Target, bacterial riboflavin synthase: MDKIFTGVVQGTALILKIEENNDHLIHIVQFPEELLTGLAIGDSVSYNGCCLTVAAIDNSHVGFYLFTDTLLKTALGRLAAGDKVNIERVAA

Starting nanobody, numbered sequentially along the chain: QVQLQESGGGLVQPGGSLRLSCIASGRTLDDSIMGWFRQVPGKERTFVSGIGLASGDTYYVNSVKGRFTISRDRAKNTVYLQMNSLKPEDTAVYYCAAMQISLASHYWGQGTQVTVSS

Here is the predicted structure of the unmutated complex.
């Protein structure tokens, strides 16, 4: 029986917008097409080395929640719109 | 401004069922993803299930597939989570959430406690 190989897809994505709530952030991020294929809401991705869950997808725009614990333990809170982030995930 | 209000939590025995509701008030959410996250004390909120309000597409974390069903009633601006075959590990505060990418906006409810106790 042939093995099925699952690859890791990686690349950079562009932060389009950051919105702040009292206790967390939302990032709207533009993904290149190779990172979008097979991506679903609820999937986990590596986001500058931190595991985040895809909360929304609209065409090439992907939304993430960044909760307080994540912001306290990482440098993600220093990111701004216009910054690029490294994305890594399992390919479909 | 959108406000989300959850209801339907409670105490249930293992194997039991609960139905959570989340009503949204305020502006139209047609391009939004609505859904549910849950939080165990001392940990971050984690994704449970989501539904595209326009598309009707549904999404589930693997641990709840086949047991939980998300649905929507667009006329009532309401999302439902039917939770069947509940297990003690489903015990958490369940938060309704909405994210509208076009406006870079998001909203949370206040949370509803679900406790599954043997």

The site lay mostly on the target's strands, where I26, I28, A56, Y65 and F67 formed a largely nonpolar surface, bordered by I41 in a loop and by polar residues such as E19, N21 and H24. The starting binder covered it with CDR3 residues M99, I101 and H106 and framework aromatics F37, F47 and W108. All structures and binding outcomes here were computed, not measured. Each variant was built on the best design so far, called the template.

The predicted affinity of the first variant, A97→V, marked a decline from the template. The binder's A97, at the base of CDR3, had only grazed target Y65. With valine, no reliable bound arrangement emerged, so crowding by the branched side chain remained only a guess.

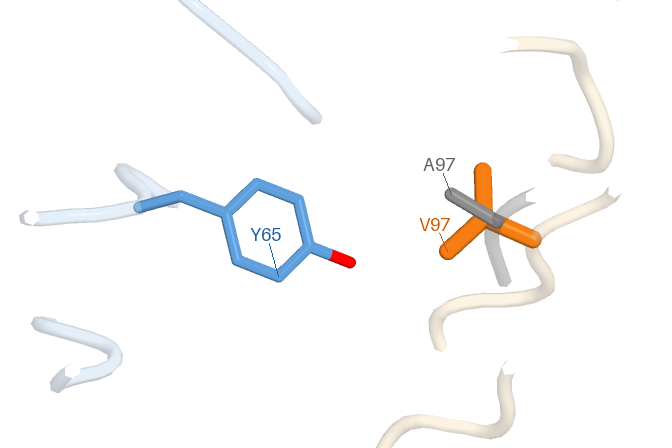
A97→V beside target Y65, with the old side chain gray, the new one orange and target residues blue. Here and below, any dashes link polar atoms that lie close in one sampled model; the text goes by what most predictions agree on, which may be fewer bonds.

In terms of predicted binding, I101→W with S105→L was a large step backward. In CDR3, I101 had nestled among target I28, A56, I57, D58, H61 and V62, while S105 had no lasting contact. The variant could not be placed on the target with confidence. Tryptophan may have been too bulky, but the two mutations were not separated.

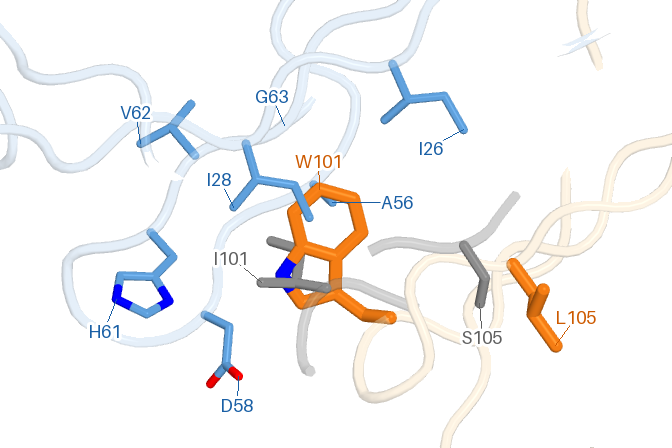
I101→W and S105→L with target I26, I28, A56, D58, H61, V62 and G63.

G52→K likely made the nanobody a much tighter binder, and it became the template. Glycine at this CDR2 position had made no consistent contact, whereas lysine just reached target I41 and I57. Binder E44 and H106 also gained packing against target T70 and N21. These light contacts hardly explained so large a gain, and replacing a flexible glycine may also have steadied the loop.

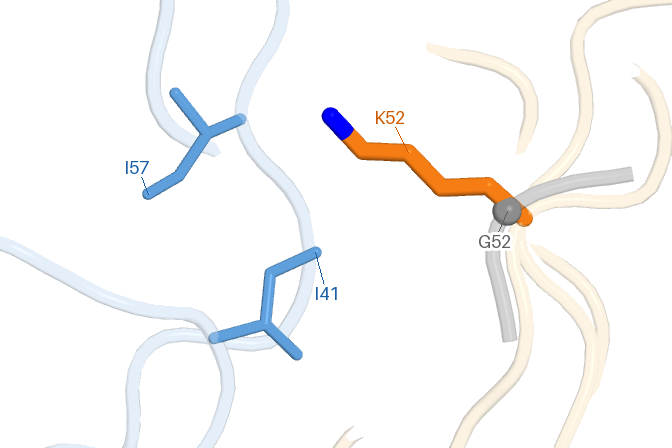
G52→K near target I41 and I57.

Next came I33→T with S105→K, which was predicted to improve binding and was carried forward. In CDR1, threonine kept isoleucine's contact with target A56 but gave up I41, against which binder K52 now settled. K105 brushed target I26, as serine had, and also the oppositely charged E19. Binder Y59 and A97 gained packing with target A40 and Y65. Neither mutation could be credited alone.

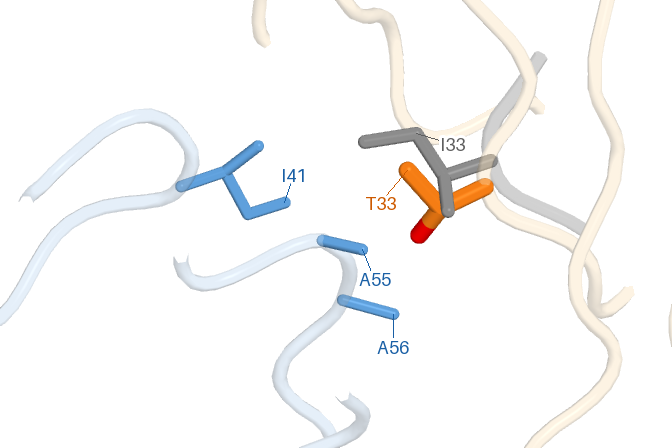
I33→T with target I41, A55 and A56.

For Y107→L, computed affinity fell below the template's. This CDR3 tyrosine had only skimmed target N21, and leucine made no persistent contact. Binder H106 lost its hydrogen bond and packing with target E19, and A97 lost target Y65. The tyrosine may therefore have helped position its neighbors.

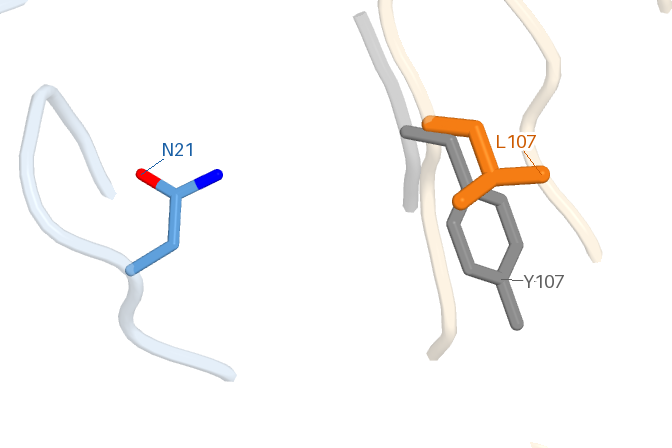
Y107→L near target N21.

As modelled, A97→L was a major setback for binding. Leucine still lay against target Y65, but binder A98 lost its backbone hydrogen bond to that residue, and T33 came off target A56. Binder H106 traded its hydrogen bond to target E19 for bonds to N21 and H24. Together with the valine result, this suggested little room beyond a methyl group at position 97.

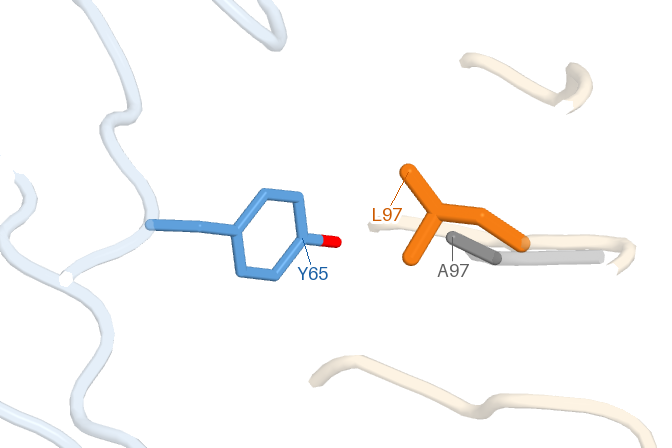
A97→L beside target Y65.

H106→Y likely left the binder neither tighter nor looser, and was not kept. Histidine had hydrogen-bonded to target E19, N21 and the H24 backbone, while lying along E20, L25, I26 and Y65. Tyrosine covered much of the same surface and bonded to the backbone of N21 and H24, apparently a fair exchange for the lost E19 bond.

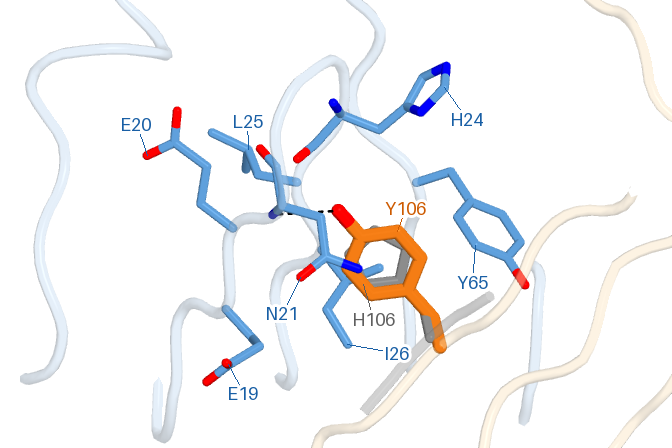
H106→Y with target E19, E20, N21, H24, L25, I26 and Y65.

The pair L53→W and K105→S was expected to leave binding about the same, so the template stayed. Neither residue at CDR2 position 53 engaged the target. Serine at 105 still grazed target I26 but no longer E19, and binder H106 also lost E19. Unless tryptophan masked a loss, those contacts mattered little.

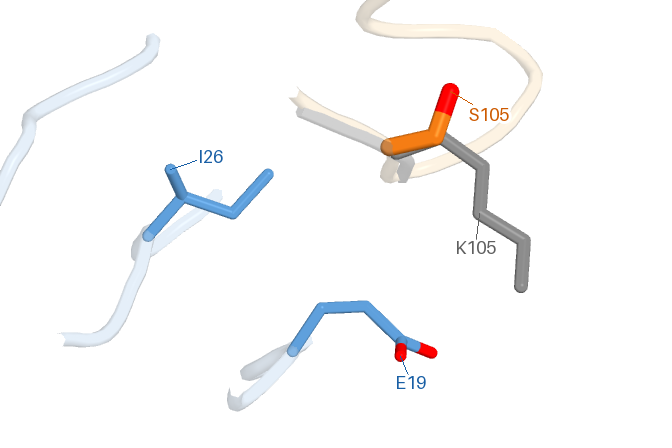
K105→S near target E19 and I26.

Predicted affinity declined with Y59→N and Y107→Q. In CDR2, Y59 had rested on target A40 and I41. Asparagine kept I41 and hydrogen-bonded to its backbone but lost A40, while Q107 lacked tyrosine's faint touch on target N21. Binder F47 and K52 lost I41 and F37 lost target F67, although T33, M99 and H106 gained contacts. Removing either ring could have been responsible.

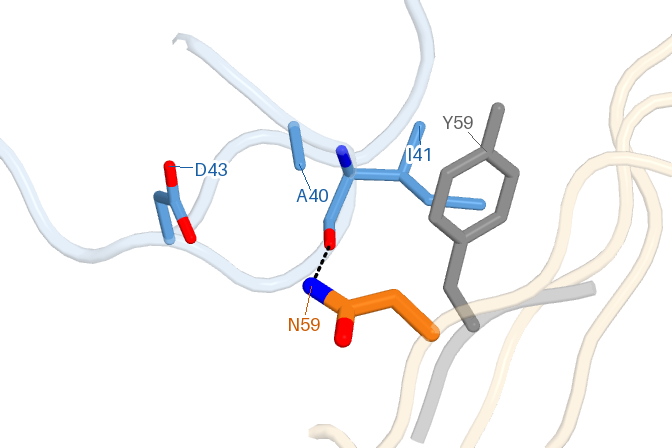
Y59→N with target A40, I41 and D43.

For modelled binding, I101→G with A104→Y was a long step backward. Glycine gave up isoleucine's packing, leaving only a trace of contact with target D58. Y104, also in CDR3, left alanine's partner, target K17, to lie on I28, A56 and G63 and hydrogen-bond to the H61 backbone. Binder T33, F37 and A97 all lost contacts. The tyrosine seemed to occupy part of the vacated space without making up for isoleucine.

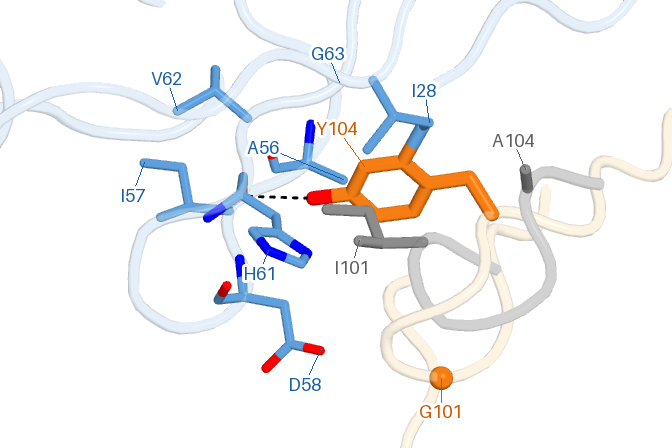
A104→Y and I101→G with target I28, A56, I57, D58, H61, V62 and G63.

T33→A with K52→S likely made a far looser binder. Alanine still met target A56, but serine lost both lysine's packing on target I41 and its hydrogen bond to the I57 backbone. Binder A97 also lost target Y65. The loss at 52 echoed the weaker prediction with glycine there, though alanine may have shared the cost.

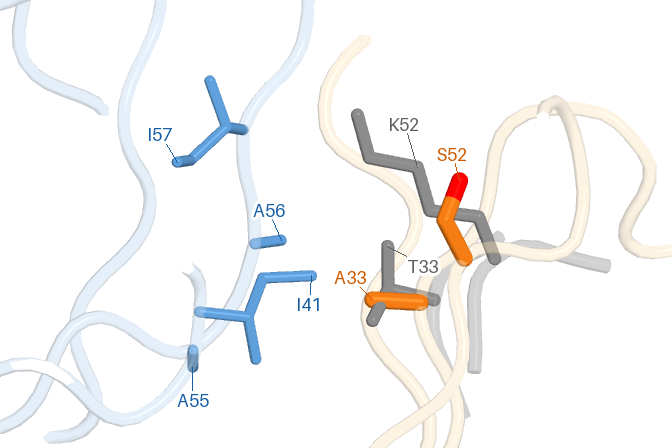
T33→A and K52→S with target I41, A55, A56 and I57.

Then came M34→V with H106→S, which was predicted to strengthen binding and became the template. CDR1 position 34 made no steady target contact before or after. Serine shed much of histidine's footprint, including target E19 and N21, but hydrogen-bonded to H24 and stayed against I26 and Y65. Binder framework R45 gained a salt bridge with target D23, while A97 and A98 lost their Y65 contacts. The smaller residue may have let the binder resettle, although an indirect effect of valine was also possible.

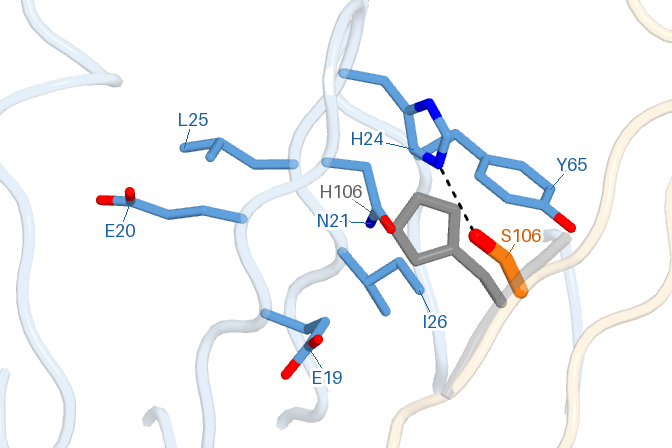
H106→S with target E19, E20, N21, H24, L25, I26 and Y65.

Computed affinity dropped for Y59→S with S106→Y. Like asparagine earlier, S59 bonded to the backbone of target I41 but lost A40. Y106 spread beyond serine's contacts onto target E19, N21 and L25, yet the salt bridge from binder R45 to target D23 disappeared. A broader footprint evidently did not ensure a better prediction.

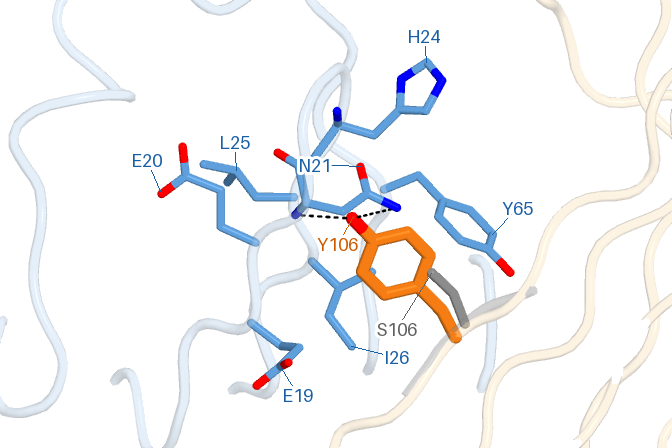
S106→Y with target E19, E20, N21, H24, L25, I26 and Y65.

In predicted binding, T33→S with S106→Y was a step down from the template. S33 kept threonine's contact with target A56, and Y106 again spread along the polar edge. Binder E44 and K52 gained contacts, but R45 again lost target D23. The repetition pointed toward tyrosine at 106, though both variants carried a second mutation.

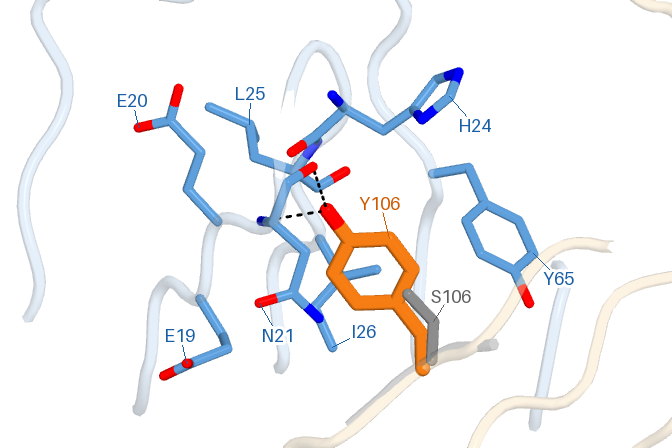
S106→Y, from the variant with T33→S, among target E19, N21, H24, I26 and Y65.

I101→F likely loosened binding. Phenylalanine kept all of isoleucine's partners and added target V62, but binder M99 lost its hold on target A56 and F64. The ring may have displaced this neighbor, consistent with the poor showing of the tryptophan variant.

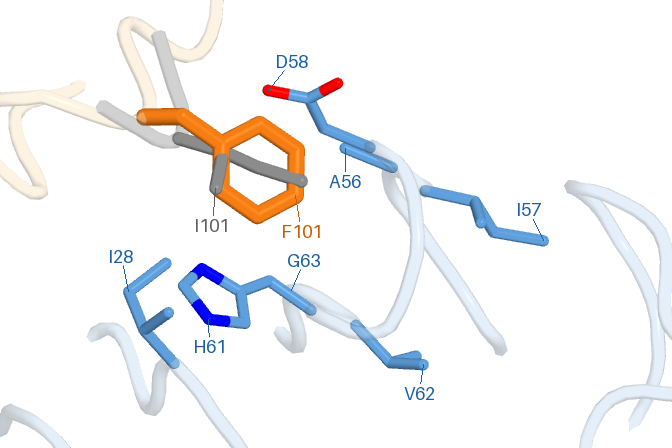
I101→F with target I28, A56, I57, D58, H61, V62 and G63.

K52→V was predicted to leave binding roughly unchanged and was not adopted. Valine only grazed target I41 and lacked lysine's hydrogen bond to the I57 backbone, while binder A104 gained target I28. Neither the charge nor that bond seemed essential. What lysine and valine shared, unlike glycine and serine, was some nonpolar bulk within reach of I41.

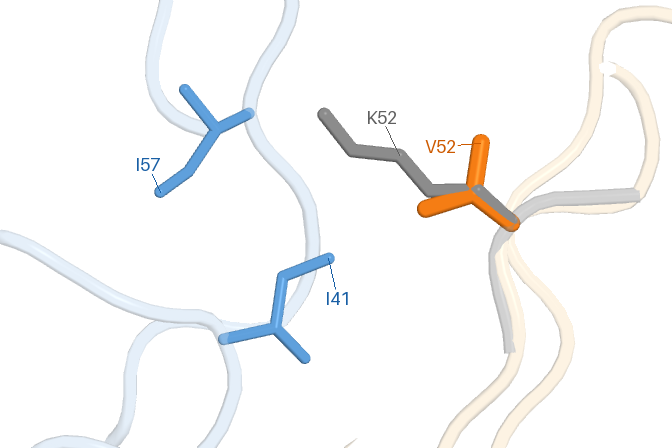
K52→V near target I41 and I57.

The best design carried I33→T, M34→V, G52→K, S105→K and H106→S. It had a confidently modelled interface, including a salt bridge from binder K105 to target E19, and was predicted to bind far better than the start.

Final sequence: QVQLQESGGGLVQPGGSLRLSCIASGRTLDDSTVGWFRQVPGKERTFVSGIKLASGDTYYVNSVKGRFTISRDRAKNTVYLQMNSLKPEDTAVYYCAAMQISLAKSYWGQGTQVTVSS

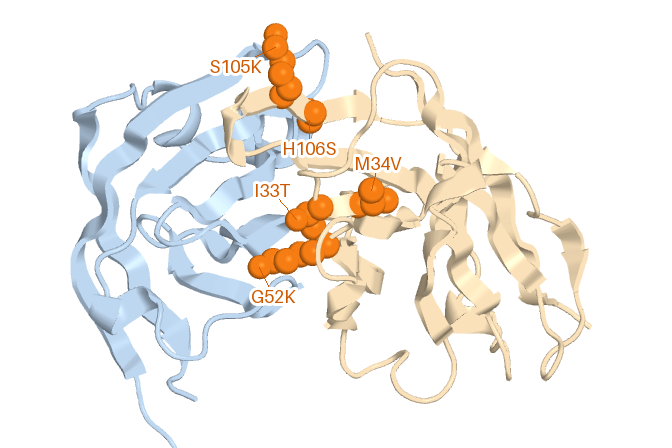
The final complex, with the target pale blue, the binder pale orange and side chains that differ from the start as orange spheres.

Overall, the predictions favored a close nonpolar fit to the target's strands. Binder M99 and I101 covered the patch around target I26, I28 and A56, with a medium, branched side chain faring best at 101. Framework F37, F47 and W108, never varied, supplied aromatic packing against target I41, Y65 and F67. Position 52 did well with lysine or valine reaching target I41, and 97 with alanine. On less direct evidence, the predictions also favored threonine at 33, tyrosines at 59 and 107, and serine at 106 alongside valine at 34, with binder R45 pairing with target D23. They argued against enlarging 97, putting a ring or glycine at 101, shrinking 52 to glycine or serine, and adding contacts at one position at the expense of the packing around it.